# Reading a minibinder's interface with a GntR regulator

The starting design is a helical minibinder of 71 residues, set against a GntR family transcriptional regulator from Actinomycetes.

Target sequence: MTARSVVEQATQALRRAILTGALAPGAEYSLRELAGMLDISFIPIREALRRLESEGLVIMRPGRSAVVAPLDLDDLQGIYRLRRTLEQEIAARSCLLLSDAELDRLAERAAEFGAAGHGMAEIYDDHHAFHLALLAPAATTWDIRVLTTLWRAGERYIRIGFGQLDRDPAEHQRRGEAHGELVAALRTRDPATVSAAVERHLARNEKIALAALS

Starting binder: NKELKKEAVEIAKEVRKKELNEDEVKKLVKKFKKKAKKSGDPGIAEESLAFLFLALSFYFDDDSTLEKIFE

Computed backbone of the complex, before any changes:
């Protein structure tokens, strides 16, 4: 494992704390407080926070403080509108390019989402990797850049919302079934069927994330 | 309070210096949680735990391990 710079370490630590809700949405922290907490100087903390601001996770304030971006209904809906627009179109093209072997691997990954013993961070990473593999045959570098940004922005809504919706093993099974349905649609090699399946999948996820805000 | 936040930083430094394993870290976190609850202020306790999480995340590369430690 390669050594990370202090700025990279601080950015990753702060990002992790924000995405998990350990640093609560809307909470304000002084840069001096954060620097003292991590036992590092002011400059790398400021740089880490500026990087997180460019990701939409932090709002920098005058007076050397930062606010963890609050959860926002319009923000969530905007994320999902763009995701639907991009993901269904890319998936519709990808279904014509994915090999049978790639589809088989996607089905195996979908079945694993219900597996016991995995932490939420690990499940989310597996979910992220599944969707990348699904879209990659048709996705441009710019598609991936934009989608990665949208997925990161939406991640804490899902993590926080999921924690509010009773951590039920049946919900893990439903997630596996939902992804299995996506693979079944992809196997049809029919762009219209795939586009509709992706739209339904994202609509379901959006409803779960919206419930977190109520 | 400032004393709990300072202790959180010291716990994180000890974890790194002694290369404590996951179970050892879990025990330190549980002990810290009890101490934070004894402060009598739920807001201070939550803030102190957030600082401990952040300080530990600086020294861990693995999100799932850290989340398990705080379960």
């Amino acid at each position: 494992m390669t050594a990370r710079s202090v700025v990279e370490q601080a950015t990753q630590a702060l990002r992790r704390a924000i995405l998990t809700g350990a640093l609560a949405p809307g909470a304000e922290y002084s840069l001096r407080e954060l620097a003292g907490m991590l036992d590092i100087s002011f400059i790398p903390i400021r740089e880490a926070l500026r990087r997180l601001e460019s990701e939409g996770l932090v709002i920098m304030r005058p007076g050397r403080s930062a606010v963890v971006a609050p959860l926002d209904l319009d923000d969530l809906q905007g994320i999902y509108r763009l995701r639907r627009t991009l993901e269904q179109e890319i998936a519709a093209r990808s279904c014509l390019l994915l090999s049978d072997a790639e589809l088989d691997r996607l089905a195996e990954r979908a079945a694993e989402f219900g597996a016991a013993g995995h932490g939420m961070a690990e499940i989310y990473d597996d979910h992220h990797a599944f969707h990348l593999a699904l879209l990659a045959p048709a996705a441009t570098t710019w598609d991936i850049r934009v989608l990665t940004t949208l997925w990161r922005a939406g991640e804490r809504y899902i993590r926080i919302g999921f924690g509010q919706l009773d951590r039920d093993p049946a919900e893990h099974q439903r997630r596996g079934e939902a992804h299995g349905e996506l693979v079944a649609a992809l196997r049809t090699r029919d762009p219209a069927t795939v586009s509709a399946a992706v739209e339904r999948h994202l609509a379901r996820n959006e409803k779960i994330a919206l419930a977190a805000l109520s | 309070n400032k004393e709990l936040k300072k202790e959180a930083v010291e716990i994180a430094k000890e974890v790194r210096k002694k290369e404590l394993n996951e179970d050892e870290v879990k025990k330190l976190v549980k002990k810290f949680k009890k101490k934070a609850k004894k402060s009598g202020d739920p807001g201070i306790a939550e803030e102190s735990l957030a600082f401990l999480f952040l300080a530990l995340s600086f020294y861990f590369d693995d999100d799932s391990t850290l989340e398990k430690i705080f379960e």

The binder's third helix makes most of the contacts, laying Ala50, Phe51, Phe53, Leu54, Ser57 and Phe58 against a largely helical face of the target. Nearby, binder Asp61, Asp63 and Glu67 form salt bridges with target Arg4, Arg16 and Arg159, respectively. The binder's first helix reaches target Glu33, Met37 and Asp39.

All structures and outcomes here come from computer prediction, with nothing measured at the bench. Each step makes one substitution in the parent, the best design so far.

## 1. S57K

Binder Ser57 rests against target Ala13 and Arg16, with a backbone hydrogen bond to the arginine. What happens if it becomes lysine?

Predicted binding is weaker, and the parent stays. No reliable pose emerges, but a long, positive side chain plausibly crowds this spot and repels target Arg16.

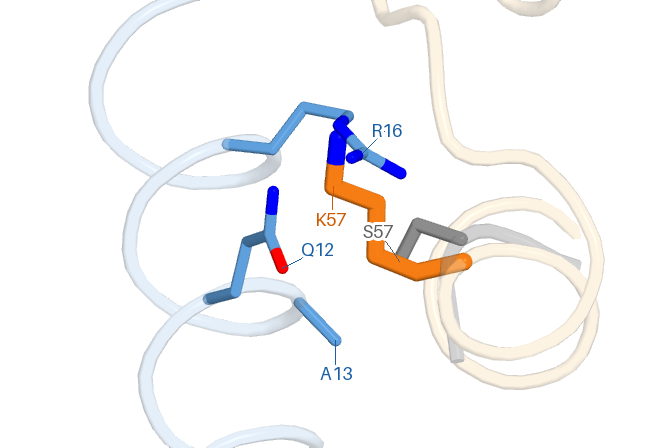
S57K laid onto the parent's pose near target Gln12, Ala13 and Arg16, with the old side chain gray, the new one orange and target residues blue. The close-ups each come from a single predicted structure, whose polar contacts are dashed; the discussion ignores those that don't recur across predictions.

## 2. F53S

In the binder's third helix, Phe53 lies across target Arg16, Ala17, Thr20 and Ala22. How does a small, polar serine compare?

The calculation disfavors it and cannot place the variant with confidence. Serine probably leaves bare a surface that the broad ring covers, so Phe53 remains.

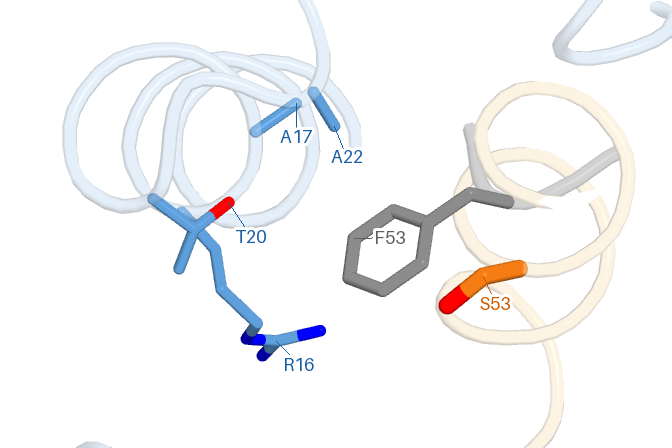
F53S beside target Arg16, Ala17, Thr20 and Ala22.

## 3. K13D

Lys13, in the binder's first helix, touches target Asp39. What does reversing its charge do?

Predicted binding hardly changes, and the parent is kept. Asp13 has no lasting contact with the target, while binder Asp63 and Glu67 pick up contacts with target Ala121 and Met120. The positive charge at position 13 appears dispensable.

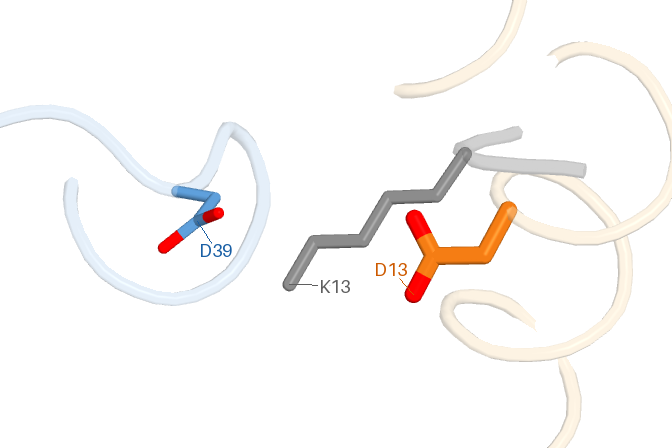
K13D and target Asp39.

## 4. E67D

Glu67, in the binder's fourth helix, pairs with target Arg159. Aspartate has the same charge and is one carbon shorter. Does the length matter?

The two come out about level in silico, so Glu67 stays. Asp67 gives up the salt bridge, but lies against target Gly119 and hydrogen-bonds to the backbone of Met120 and Ala121. Binder Asp63 also reaches Ala121. One set of contacts seems to compensate for the other.

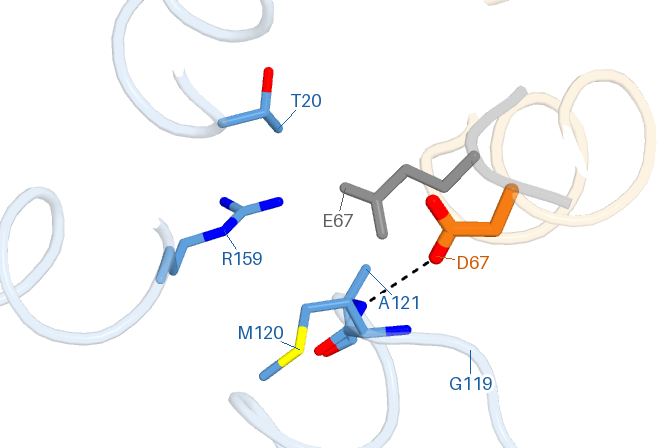
E67D among target Thr20, Gly119, Met120, Ala121 and Arg159.

## 5. E67I

What if the same binder glutamate, still paired with target Arg159, becomes a branched, nonpolar isoleucine?

This variant is less likely to bind, by the model, and is dropped. Its placement is uncertain, but isoleucine's side chain can neither form a salt bridge nor accept hydrogen bonds, which may explain why it falls short of both acids.

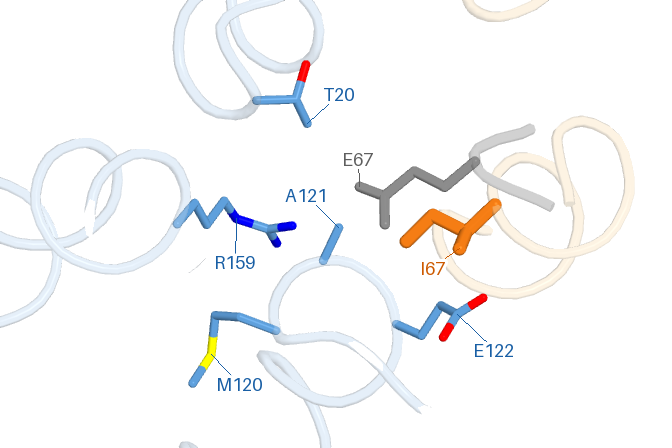
E67I near target Thr20, Met120, Ala121, Glu122 and Arg159.

## 6. K13L

Binder Lys13 sits against target Asp39. How does an uncharged leucine fare there?

It underperforms in silico, with no dependable pose, and lysine stays. Since aspartate is tolerated, losing the positive charge is an unlikely cause. This position may simply prefer a polar side chain.

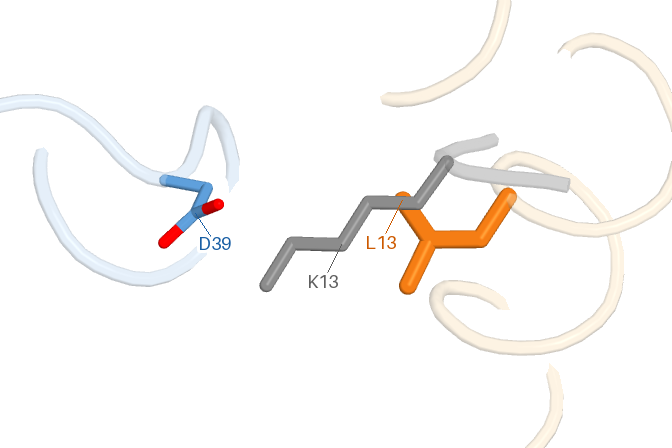
K13L next to target Asp39.

## 7. L54F

Binder Leu54 nestles among target Ala13, Leu14 and Leu38. What does a larger, aromatic phenylalanine make of this hydrophobic site?

The substitution is computed to be unfavorable and is set aside. The model finds no convincing arrangement for the complex. A rigid ring may be too bulky for a space that leucine already fills.

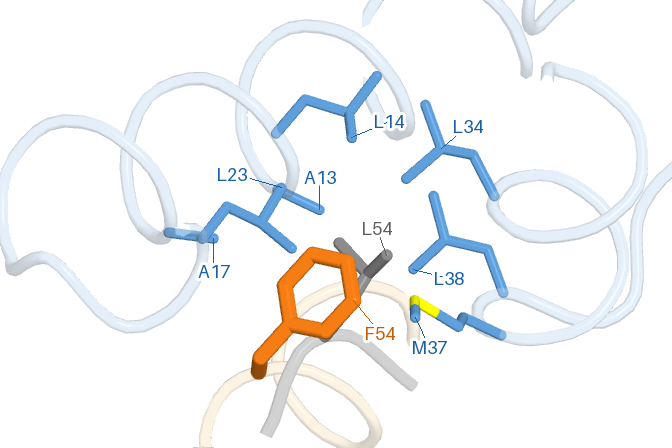
L54F with target Ala13, Leu14, Ala17, Leu23, Leu34, Met37 and Leu38.

## 8. A55L

Next door, binder Ala55 only grazes target Met37 and Leu38. What follows from extending it to leucine?

Predicted binding weakens, so alanine remains. With no trustworthy pose to inspect, crowding is only a guess, but a light contact need not mean there is room for three more carbons.

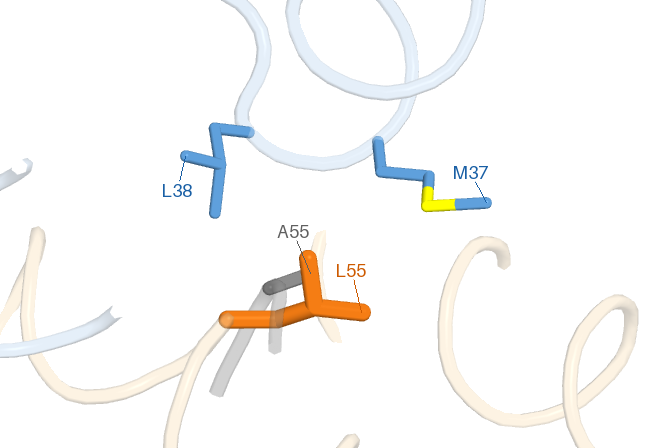
A55L beside target Met37 and Leu38.

## 9. K13R

Arginine keeps the charge of binder Lys13 and spreads it over a flat guanidinium group. Does that alter the encounter with target Asp39?

The calculation shows no real preference, and the parent stands. Arg13 does form a salt bridge with Asp39, and binder Asp63 gains contact with target Ala121 and a bridge to Arg159. Water competes for exposed charges, which may be why these additions count for so little.

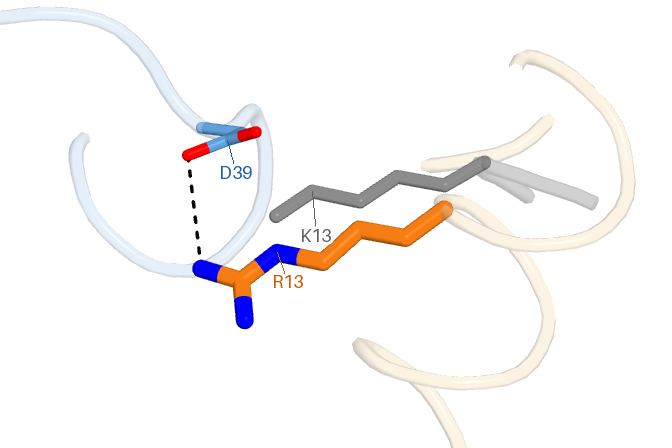
K13R and target Asp39.

## 10. F53M

Binder Phe53 covers target Arg16, Ala17, Thr20 and Ala22. How does methionine, hydrophobic but slender and flexible, compare?

The model rates it less likely to bind and leaves its position unresolved, so phenylalanine is retained. Taken with serine, this suggests that the ring's breadth and rigidity matter beyond its being nonpolar.

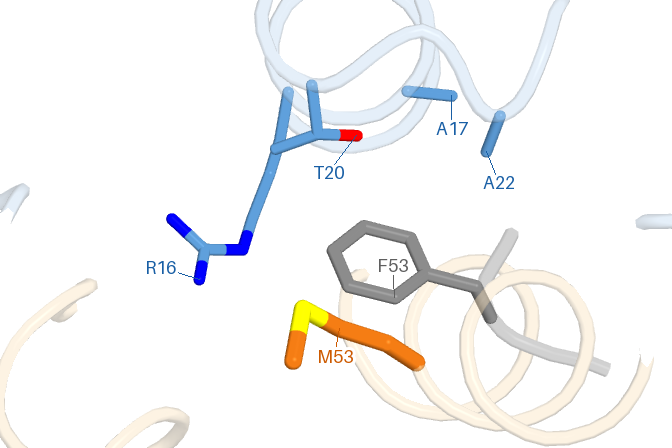
F53M against target Arg16, Ala17, Thr20 and Ala22.

## 11. A50G

Ala50, in the binder's third helix, presses on target Ala22. What happens when glycine removes its methyl group?

Predicted binding is far stronger, and A50G becomes the parent. Gly50 only brushes target Ala22 and Leu23. Elsewhere, binder Ala55 settles on target Met37, Asp61 adds a salt bridge to target Arg16, and Asp63 reaches target Ala121. Glycine usually costs a helix some stability, but here losing the methyl may let the whole helix seat better.

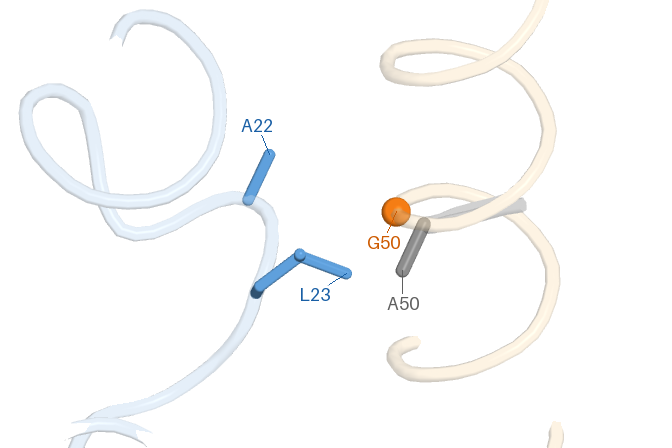
A50G beside target Ala22 and Leu23.

## 12. S64D

In the parent carrying A50G, binder Ser64 has no consistent contact with the target. What does an aspartate bring to this fourth-helix position?

The calculation disfavors it, and serine stays. Asp64 touches target Glu122 and hydrogen-bonds to its backbone, but this brings two negative charges together. Repulsion probably outweighs that bond, along with new contacts from binder Leu54 to target Met37 and from binder Phe60 to target Arg16.

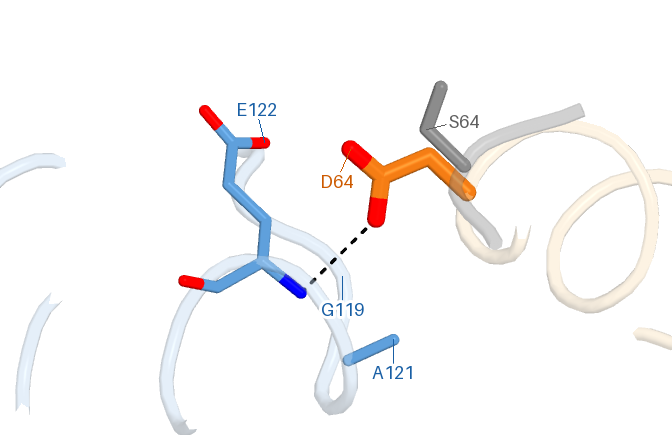
S64D near target Gly119, Ala121 and Glu122.

## 13. D61E

From a binder loop, Asp61 forms salt bridges with both target Arg4 and Arg16. What is the effect of lengthening it to glutamate?

The variant underperforms by a wide margin in silico and is discarded. Glu61 keeps the bridge to Arg4 but loses the one to Arg16, although binder Phe60 gains a backbone hydrogen bond there. The shorter acid seems to hold its charge where both arginines can share it.

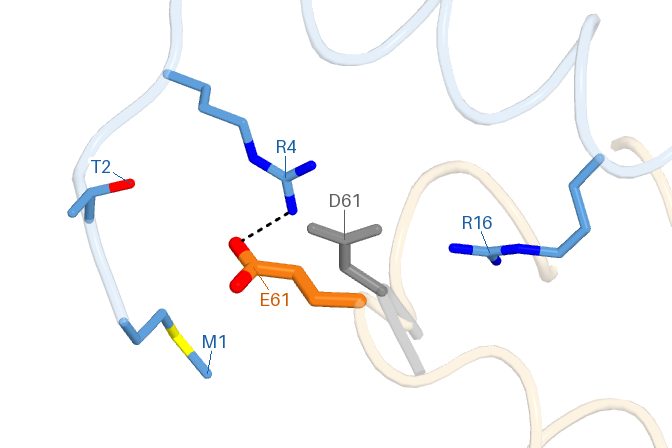
D61E with target Met1, Thr2, Arg4 and Arg16.

## 14. F51L

In the parent, binder Phe51 contacts target Leu23, Tyr29, Glu33 and Met37. How does a smaller leucine do in its place?

It is favored by the calculation, and F51L joins A50G in the parent. Leu51 touches only Tyr29 and Met37, while binder Ser57 gains a hydrogen bond to target Arg16. Leucine may fit more comfortably, staying hydrophobic without pressing on charged Glu33.

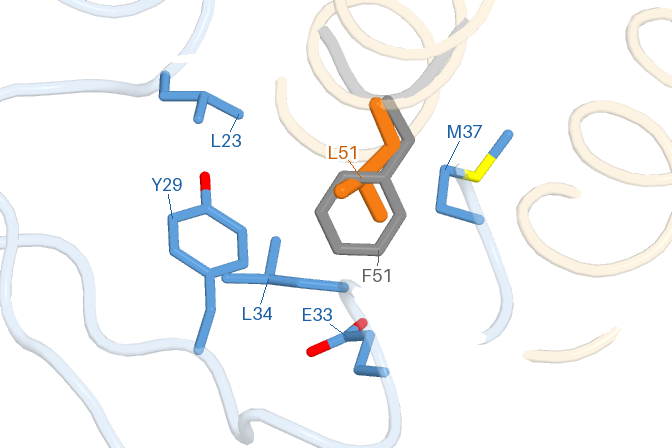
F51L among target Leu23, Tyr29, Glu33, Leu34 and Met37.

## 15. D63Q

Binder Asp63 lies against target Arg16 and Ala121, forming a salt bridge with the arginine. What changes with a longer, neutral glutamine?

Predicted binding is much weaker, so aspartate is kept. Gln63 still touches and hydrogen-bonds to Arg16, but the salt bridge is gone. Binder Ser57 loses its hydrogen bond to that arginine, and binder Glu67 shifts onto target Ala121, losing its contact with Gly119 and its bond to the Met120 backbone. The aspartate likely organizes this network, through its charge, its length or both.

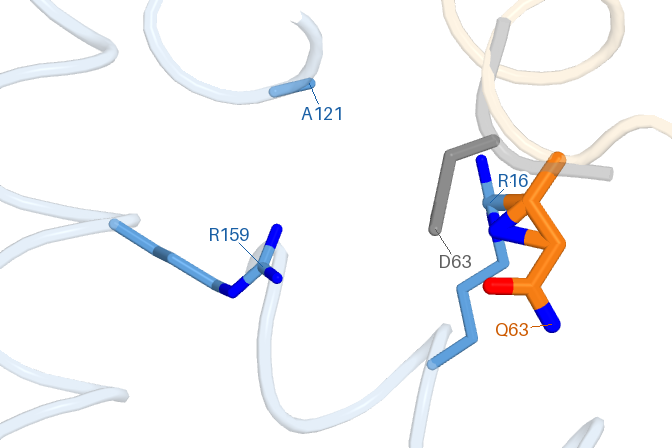
D63Q with target Arg16, Ala121 and Arg159.

## What this target wants from a binder

The best design carries A50G and F51L. Its interface is modelled with confidence, and its predicted binding is far stronger than at the start.

Final binder: NKELKKEAVEIAKEVRKKELNEDEVKKLVKKFKKKAKKSGDPGIAEESLGLLFLALSFYFDDDSTLEKIFE

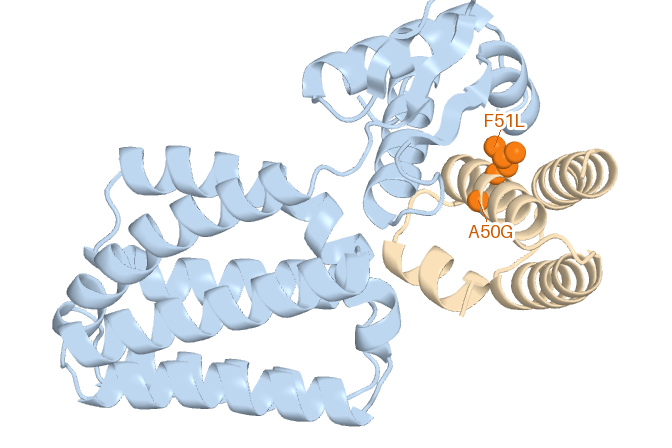
The final complex, with the target pale blue, the binder pale orange and the side chains that differ from the start as orange spheres.

The predictions favor a close-fitting, hydrophobic third helix. It needs the ring of Phe53 over target Arg16, Ala17 and Ala22, and Leu54 against target Ala13, Leu14, Ala17 and Leu38. Binder Phe58, never varied, covers a neighboring patch that includes target Leu38 and Ile40. Elsewhere on this helix the smaller option is preferred: glycine at 50, leucine at 51, alanine at 55 and serine at 57.

Around target Arg16, the predictions favor short acids at binder positions 61 and 63, with Asp61 also reaching target Arg4. Either acid serves at binder position 67, near the backbone of target Met120 and Ala121, and position 13 tolerates either charge.

By the model, a binder should avoid added bulk at 54, 55 or 57, loss of the ring at 53, and hydrophobic side chains at 13 or 67. It should also avoid an acid at 64 beside target Glu122 and, above all, changes at 61 or 63 that break a salt bridge to target Arg16.